The target is a DUF1439 domain-containing protein from Catenovulum.

Target sequence: MKLLRIIFTSFVLFTSNPVHSFVIELNEIQINSLMSVYFPLAFNYEQAEIQLTNANVTVKGENKRLQVTAHFKIQQSADFMIGTVTVDGQVAYDKALHKLQIIEPKLINADITESSFKRNDINDWLQKAFHHSLPIIVLLDFKQLNFRGLALQPVRVEVLTKSVLIEI

Starting binder: QEEEELSDEELKKIRKKIKKAVFAILEGIEENGGISESALKAYKKLVKKIDSIEDLEQIFVLAIIALFKALHQ

Here is the predicted structure of the unmutated complex.
């Protein structure tokens, strides 16, 4: 039995599209410099405020992943928790938001340094907070580059061993 | 992965595209207090003389970082 596969390759004439893209490569130092402008990062989960500071990014190139390690502080009324969190996510460009970002975050590790919480489920609670409530981590906001006739939009993003490559 | 050699005309257009972007970004940095007007003029003169696409791409990255730092001061 022949399986007929109709791959609809849209042949689109890009007569107005640039043939003349250029490529930038962001190493870990440059990625950290760009990301740092968006910290401190604050969000809420179940009536607690969670704040992330001192973020450091490591490129894990094999699977398009960026690993972010940050100091966290959680405050819920008089209760608090302090520690270090490691989150891992994919690099993606969002065309609607014009943002290069880390998506689908996954909690890798949380080291609690100090806590006043009396909950026995605190590790499960942290996993849910960082898996479902962590806001988008932005690497580069291309909407902020829409000025003075400049309108840059990446056409390709690739994660290399220790860097991120962007074709513009 | 196929590589294609670019013509001299295509390379000229790429240089022009990067330079135009870098000039706009440098102006944005100056407007947000990241560099002085005299530094802006000096940087524009230096960028105008650069023909290496690799060098222009690296300058673009540095300019972007400086712009975002100026915007988020």
């Amino acid at each position: 039995m022949k399986l007929l596969r109709i791959i609809f390759t849209s042949f689109v004439l890009f007569t107005s599209n640039p043939v003349h893209s250029f490529v930038i490569e962001l190493n870990e130092i440059q990625i950290n410099s760009l990301m740092s402008v968006y910290f401190p990062l604050a969000f809420n989960y179940e009536q607690a405020e969670i704040q992330l500071t001192n973020a450091n990014v490591t490129v894990k190139g094999e699977n398009k992943r960026l690993q972010v390690t940050a100091h966290f502080k959680i405050q819920q009324s008089a209760d608090f928790m302090i520690g270090t969190v490691t989150v891992d996510g994919q690099v993606a460009y969002d065309k609607a938001l014009h943002k290069l970002q880390i998506i689908e975050p996954k909690l890798i590790n949380a080291d609690i340094t100090e806590s006043s919480f009396k909950r026995n489920d605190i590790n499960d609670w942290l996993q849910k907070a960082f898996h479902h409530s962590l806001p988008i981590i932005v690497l580069l906001d291309f909407k902020q580059l829409n000025f003075r006739g400049l309108a840059l939009q990446p056409v390709r993003v690739e994660v290399l061993t220790k860097s991120v490559l962007i074709e513009i | 992965q196929e590589e294609e050699e670019l013509s001299d005309e295509e390379l000229k257009k790429i240089r022009k595209k990067i330079k135009k972007a870098v000039f706009a970004i440098l102006e944005g940095i100056e407007e947000n207090g990241g560099i002085s007007e005299s530094a802006l003029k000096a940087y524009k003169k230096l960028v105008k003389k650069i023909d290496s696409i690799e060098d222009l791409e690296q300058i673009f990255v540095l300019a972007i970082i400086a712009l975002f730092k100026a915007l988020h001061q």

Every structure and binding outcome here is computed, and nothing has been measured.

## Design 1

We begin with glutamate in place of the binder's Lys13, which rests against target His20, and serine in place of Ala21, which grazes target Leu150. Swapped into the starting binder, our first template, these edits impair predicted binding. Both positions keep their neighbours and binder Glu57 gains a salt bridge to target Arg5, but binder Ile25 loses Leu150. Perhaps polar serine suits this greasy patch poorly.

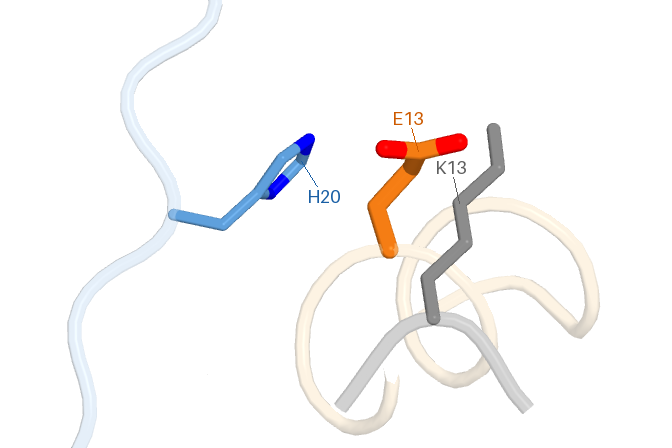
Glutamate in place of Lys13 beside target His20, with the old side chain gray, the new one orange and target residues blue. In every panel, a dashed line is a polar contact in that particular model; a bond that most other predictions lack is treated as absent in the text.

## Design 2

Next comes aspartate in place of Glu10, which touches target His20, with isoleucine in place of Glu57, which meets target Phe22 and hydrogen-bonds to the Val23 backbone. The pair makes the binder far less sticky in the prediction. No reliable pose emerges, so contacts cannot tell us why.

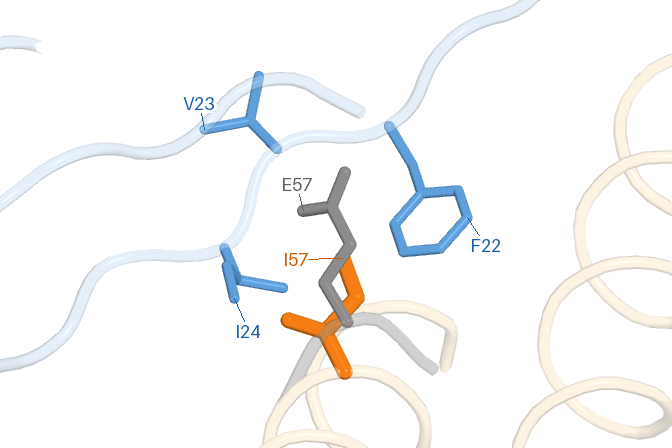
Isoleucine in place of Glu57, with target Phe22, Val23 and Ile24.

## Design 3

Now take arginine in place of Lys17 and threonine in place of Ala39. The lysine lies against target Phe22 and hydrogen-bonds to the Ile168 backbone; the alanine has no lasting contact. This binder is predicted to stick worse than the template. Arg17 adds a hydrogen bond to the target's His20 backbone and Thr39 stays off the interface, leaving the decline unexplained.

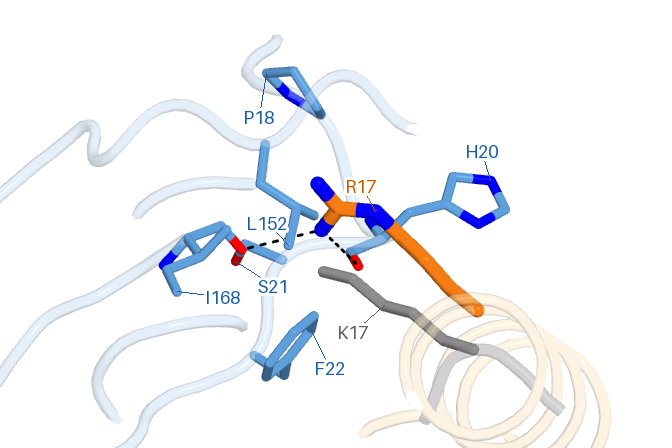
Arginine in place of Lys17, near target His20, Phe22 and Ile168.

## Design 4

Here we have isoleucine in place of Lys17, and leucine in place of both Phe60 and Lys69. Lys17 bonds to target Ile168, Phe60 nestles among target Phe22, Ile24, Leu152 and Ile168, and Lys69 skims target Ser33, Ser36 and Val37. Together the edits severely impair predicted binding, and the binder cannot be placed with confidence. Losing a hydrogen-bond donor and a well-packed ring could both contribute.

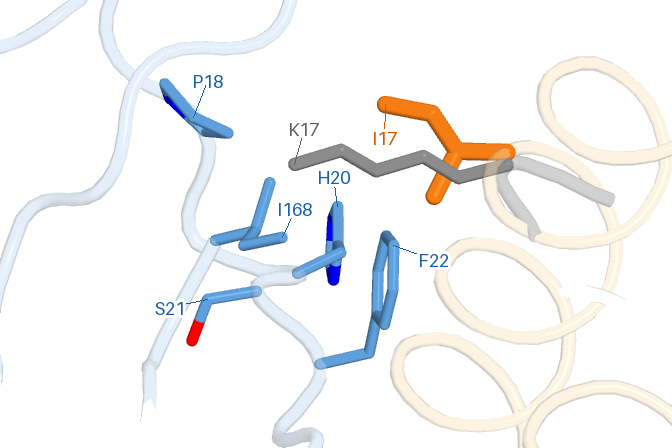
Isoleucine in place of Lys17, laid onto the template's pose near target His20, Phe22 and Ile168.

## Design 5

Arginine in place of Lys17 returns beside target Phe22 and Ile168, now with tyrosine in place of Glu3, a loop residue without a steady partner. In the model, these edits render the binder stickier, and this becomes the template.

Tyr3 leans on target Phe22 and hydrogen-bonds to the Val23 backbone, while Arg17 bonds to the target backbone at His20 and Ile168. Since arginine also appears in the poorer third design, the tyrosine's new foothold is the likelier help, though we never see it alone.

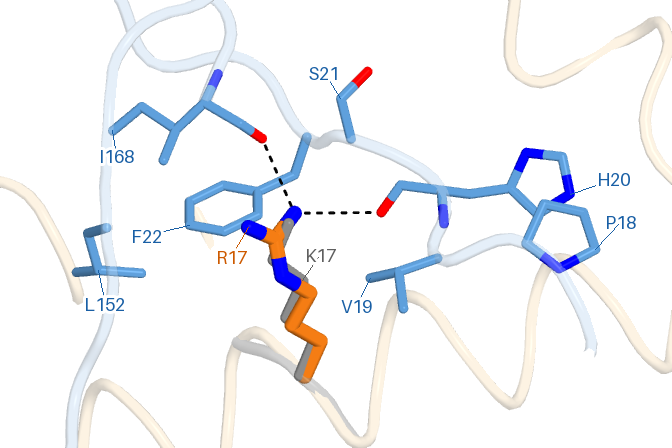
Arginine in place of Lys17, with target Val19, His20, Phe22 and Ile168.

## Design 6

Consider arginine in place of Lys20, which has no regular contact, tyrosine in place of Leu67, which touches target Phe147, and asparagine in place of His72, which touches target Val37. The binder bearing them is predicted to stick better than the template, so all three carry forward.

Tyr67, on the third helix, keeps Phe147, adds target Leu145 and hydrogen-bonds to the target's Gln144 backbone. The other two gain no contacts. A ring that covers hydrophobic surface while offering a hydroxyl is a plausible explanation, although the edits are not separated.

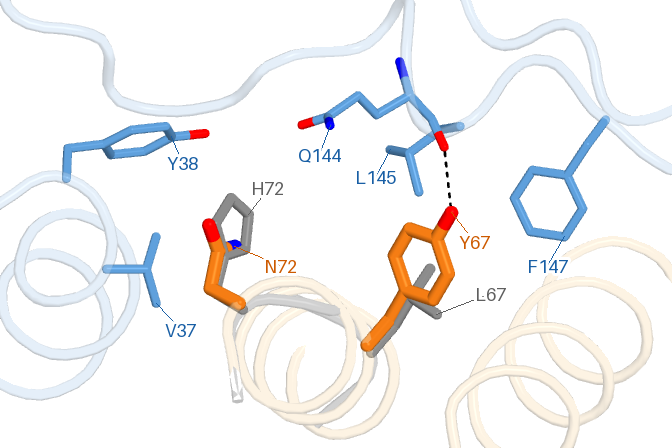
Tyrosine in place of Leu67 and asparagine in place of His72, with target Val37, Gln144, Leu145 and Phe147.

## Design 7

This design has histidine in place of Glu2, which touches target Val23 and pairs with target Arg156, and isoleucine in place of Ala24, which touches target Leu150. Swapped into the template, they boost computed binding, and both are kept. His2 makes no steady contact, while the binder's Ile24 spreads across target Phe147, Arg148 and Leu150. With a salt bridge lost and packing gained, the contacts do not settle which edit helps.

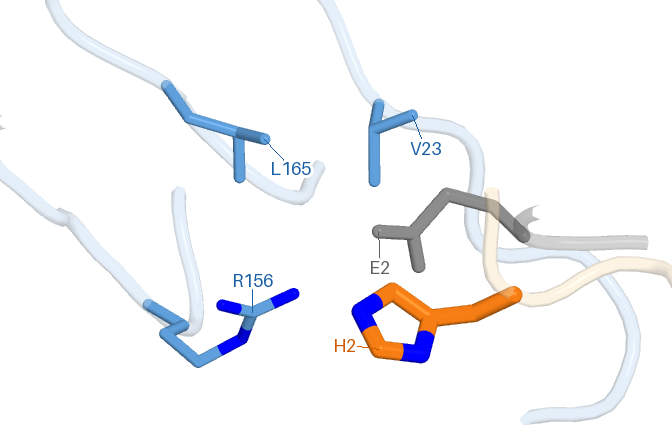
Histidine in place of Glu2, with target Val23, Arg156 and Leu165.

## Design 8

Now we have glycine in place of Phe60, which sits in the hydrophobic cluster around target Phe22, and valine in place of Tyr67, which meets target Gln144, Leu145 and Phe147. The modelled binder becomes far less sticky and finds no dependable pose. Removing two rings probably strips away packing, and glycine may also destabilize the helix.

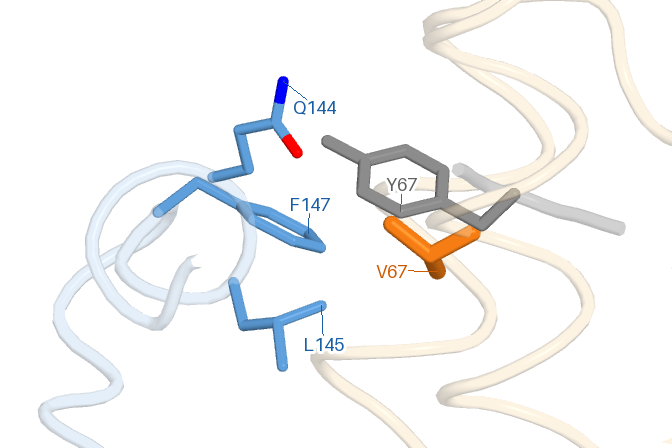
Valine in place of Tyr67, with target Gln144, Leu145 and Phe147.

## Design 9

Staying on that helix, we get leucine in place of both Ile65, which lies on target Gln30, Ser33 and Leu34, and Asn72, which meets target Val37. This binder is expected to stick worse than the template. Leu72 keeps Val37, but Leu65 loses Ser33, and binder Leu71 loses target Gln144. Leucine's different branching may fit less snugly at position 65.

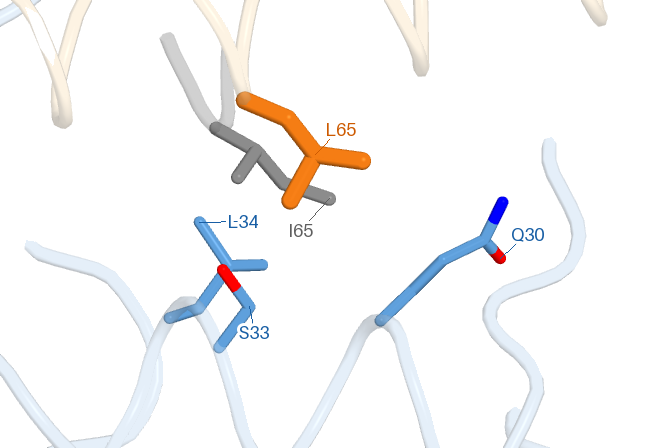
Leucine in place of Ile65, with target Gln30, Ser33 and Leu34.

## Design 10

On the first helix, take leucine in place of Ala21, which brushes target Leu150, and aspartate in place of Glu31, which salt-bridges to target Arg148. Put into the template, they leave predicted binding about the same. Asp31 preserves the bridge. Leu21 reaches target Phe22, Leu150 and Leu152, but binder Ile25 loses Leu150, so one patch of packing may simply replace another. The template stays.

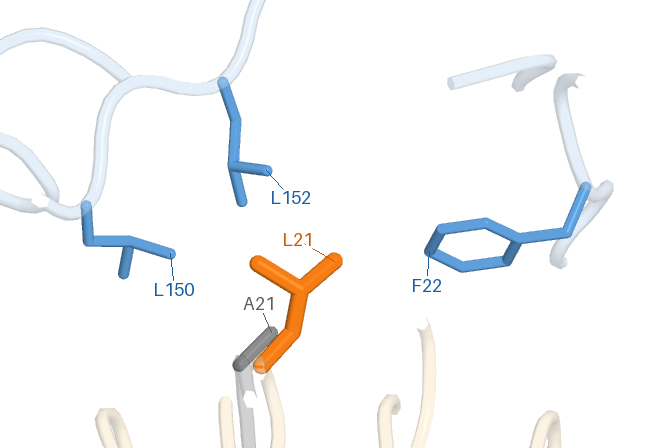
Leucine in place of Ala21, with target Phe22, Leu150 and Leu152.

## Design 11

Next is histidine in place of Tyr3, which holds target Phe22 and Val23, with tyrosine in place of Leu71, which touches target Gln144. These edits render the binder far less sticky in the prediction. Tyr71 still meets Gln144, but His3 lets go, and binder Phe60 loses target Ile168. Binder Glu57 takes over the Val23 backbone bond, so the missing tyrosine packing at position 3 seems the likelier cost.

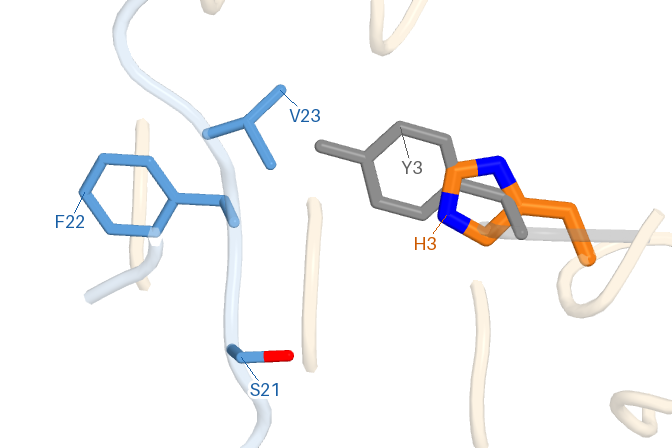
Histidine in place of Tyr3, with target Ser21, Phe22 and Val23.

## Design 12

Here asparagine stands in place of Gln1, which has no stable partner, and alanine in place of the binder's Ile24, which covers target Phe147, Arg148 and Leu150. The binder is predicted to stick about as well as the template, which we retain. Asn1 stays free and Ala24 keeps only Leu150. The extra bulk therefore looks dispensable, hinting that the seventh design owes something to its edit at position 2.

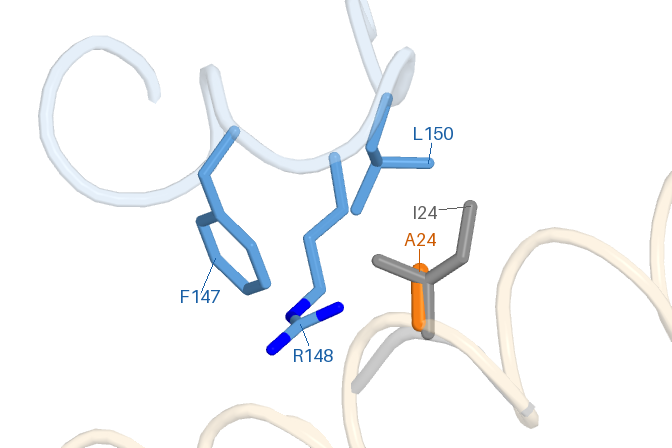
Alanine in place of binder Ile24, with target Phe147, Arg148 and Leu150.

## Design 13

Now two charges reverse: glutamate in place of Arg17, which bonds to the target backbone at His20 and Ile168, and arginine in place of Glu31, the partner of target Arg148. In the template, they sharply impair computed binding. Glu17 only grazes His20, Arg31 brings positive charge close to Arg148, and binder Phe60 loses Ile168. Glutamate cannot donate hydrogen bonds as arginine does, so lost bonds and repulsion may both matter.

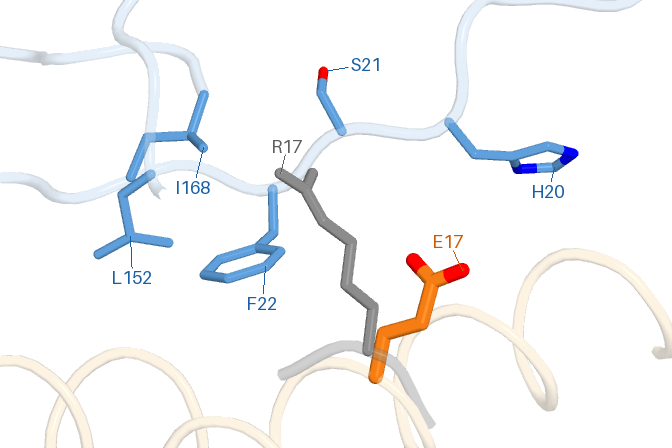
Glutamate in place of Arg17, with target His20, Phe22 and Ile168.

## Design 14

Take tyrosine in place of Glu31, again paired with target Arg148, and methionine in place of Phe68, which covers target Leu140, Asp141, Gln144 and Leu145. The modelled binder is about as sticky as before, and neither edit is adopted. Tyr31 trades the salt bridge for contact with target Phe147, and Met68 keeps only Leu140 and Gln144. Either the lost contacts matter little or the new packing compensates.

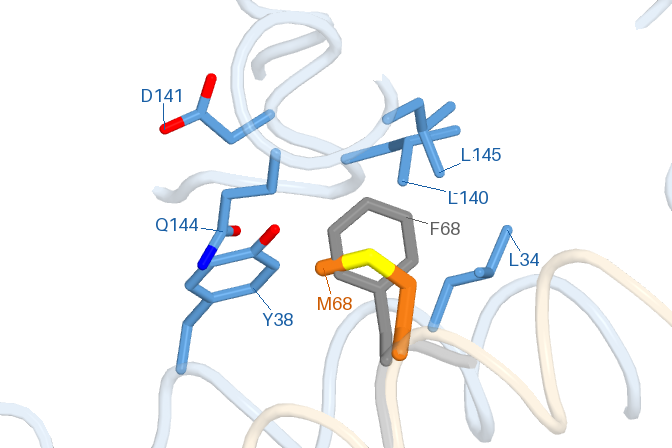
Methionine in place of Phe68, with target Leu140, Asp141, Gln144 and Leu145.

## Design 15

We turn to leucine in place of Lys13, now without a steady contact, and glutamine in place of Arg20, which skims target Arg148 and Gly149. This binder is predicted to stick about as well as the template, which stands. Leu13 picks up target Asn17 and Gln20 has no lasting partner, suggesting that both positions are peripheral.

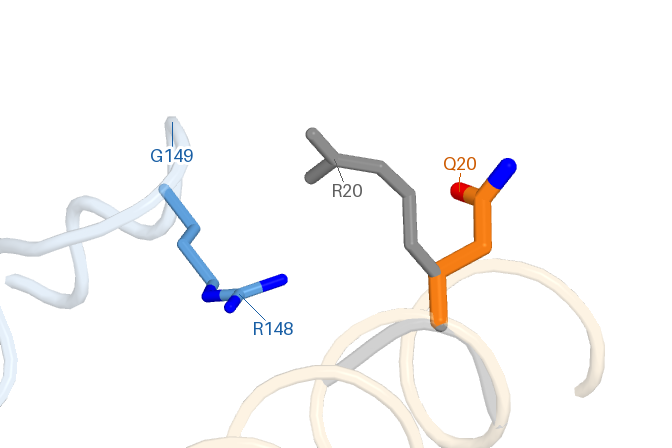
Glutamine in place of Arg20, with target Arg148 and Gly149.

## What the predictions favor

The best is the seventh design, with a confidently modelled interface and far better predicted binding than the start. It carries His2, Tyr3, Arg17, Arg20, Ile24, Tyr67 and Asn72.

Final binder: QHYEELSDEELKKIRKRIKRAVFIILEGIEENGGISESALKAYKKLVKKIDSIEDLEQIFVLAIIAYFKALNQ

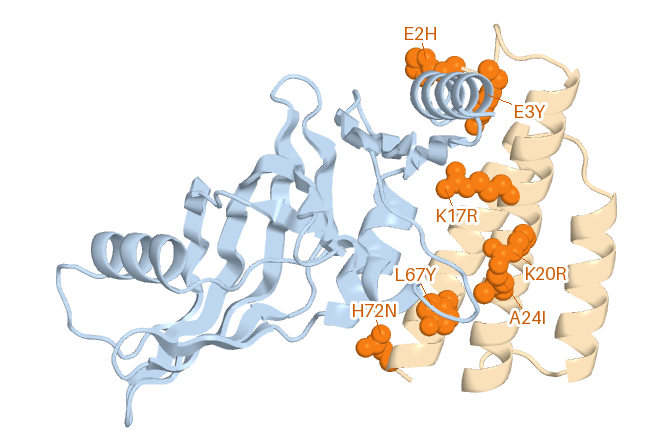
The final complex, with the target pale blue, the binder pale orange and side chains that differ from the start as orange spheres.

Because edits always come in groups, lessons about single positions are inferences. The predictions favor a hydrophobic face on the binder's third helix: Phe60 in the cluster around target Phe22, followed by Val61, Ile64, Ile65 and a large nonpolar residue at 68. Around it, they favor residues that combine packing with hydrogen bonds to the target's backbone: Tyr3 at Val23, Arg17 at His20 and Ile168, and Tyr67 at Gln144.

Binder position 24 accepts alanine or isoleucine, and 31 accepts an acid or tyrosine. The predictions argue against shrinking the aromatics at 3, 60 and 67, putting isoleucine at 57, removing the hydrogen-bond donor at 17, or facing target Arg148 with a positive charge at 31.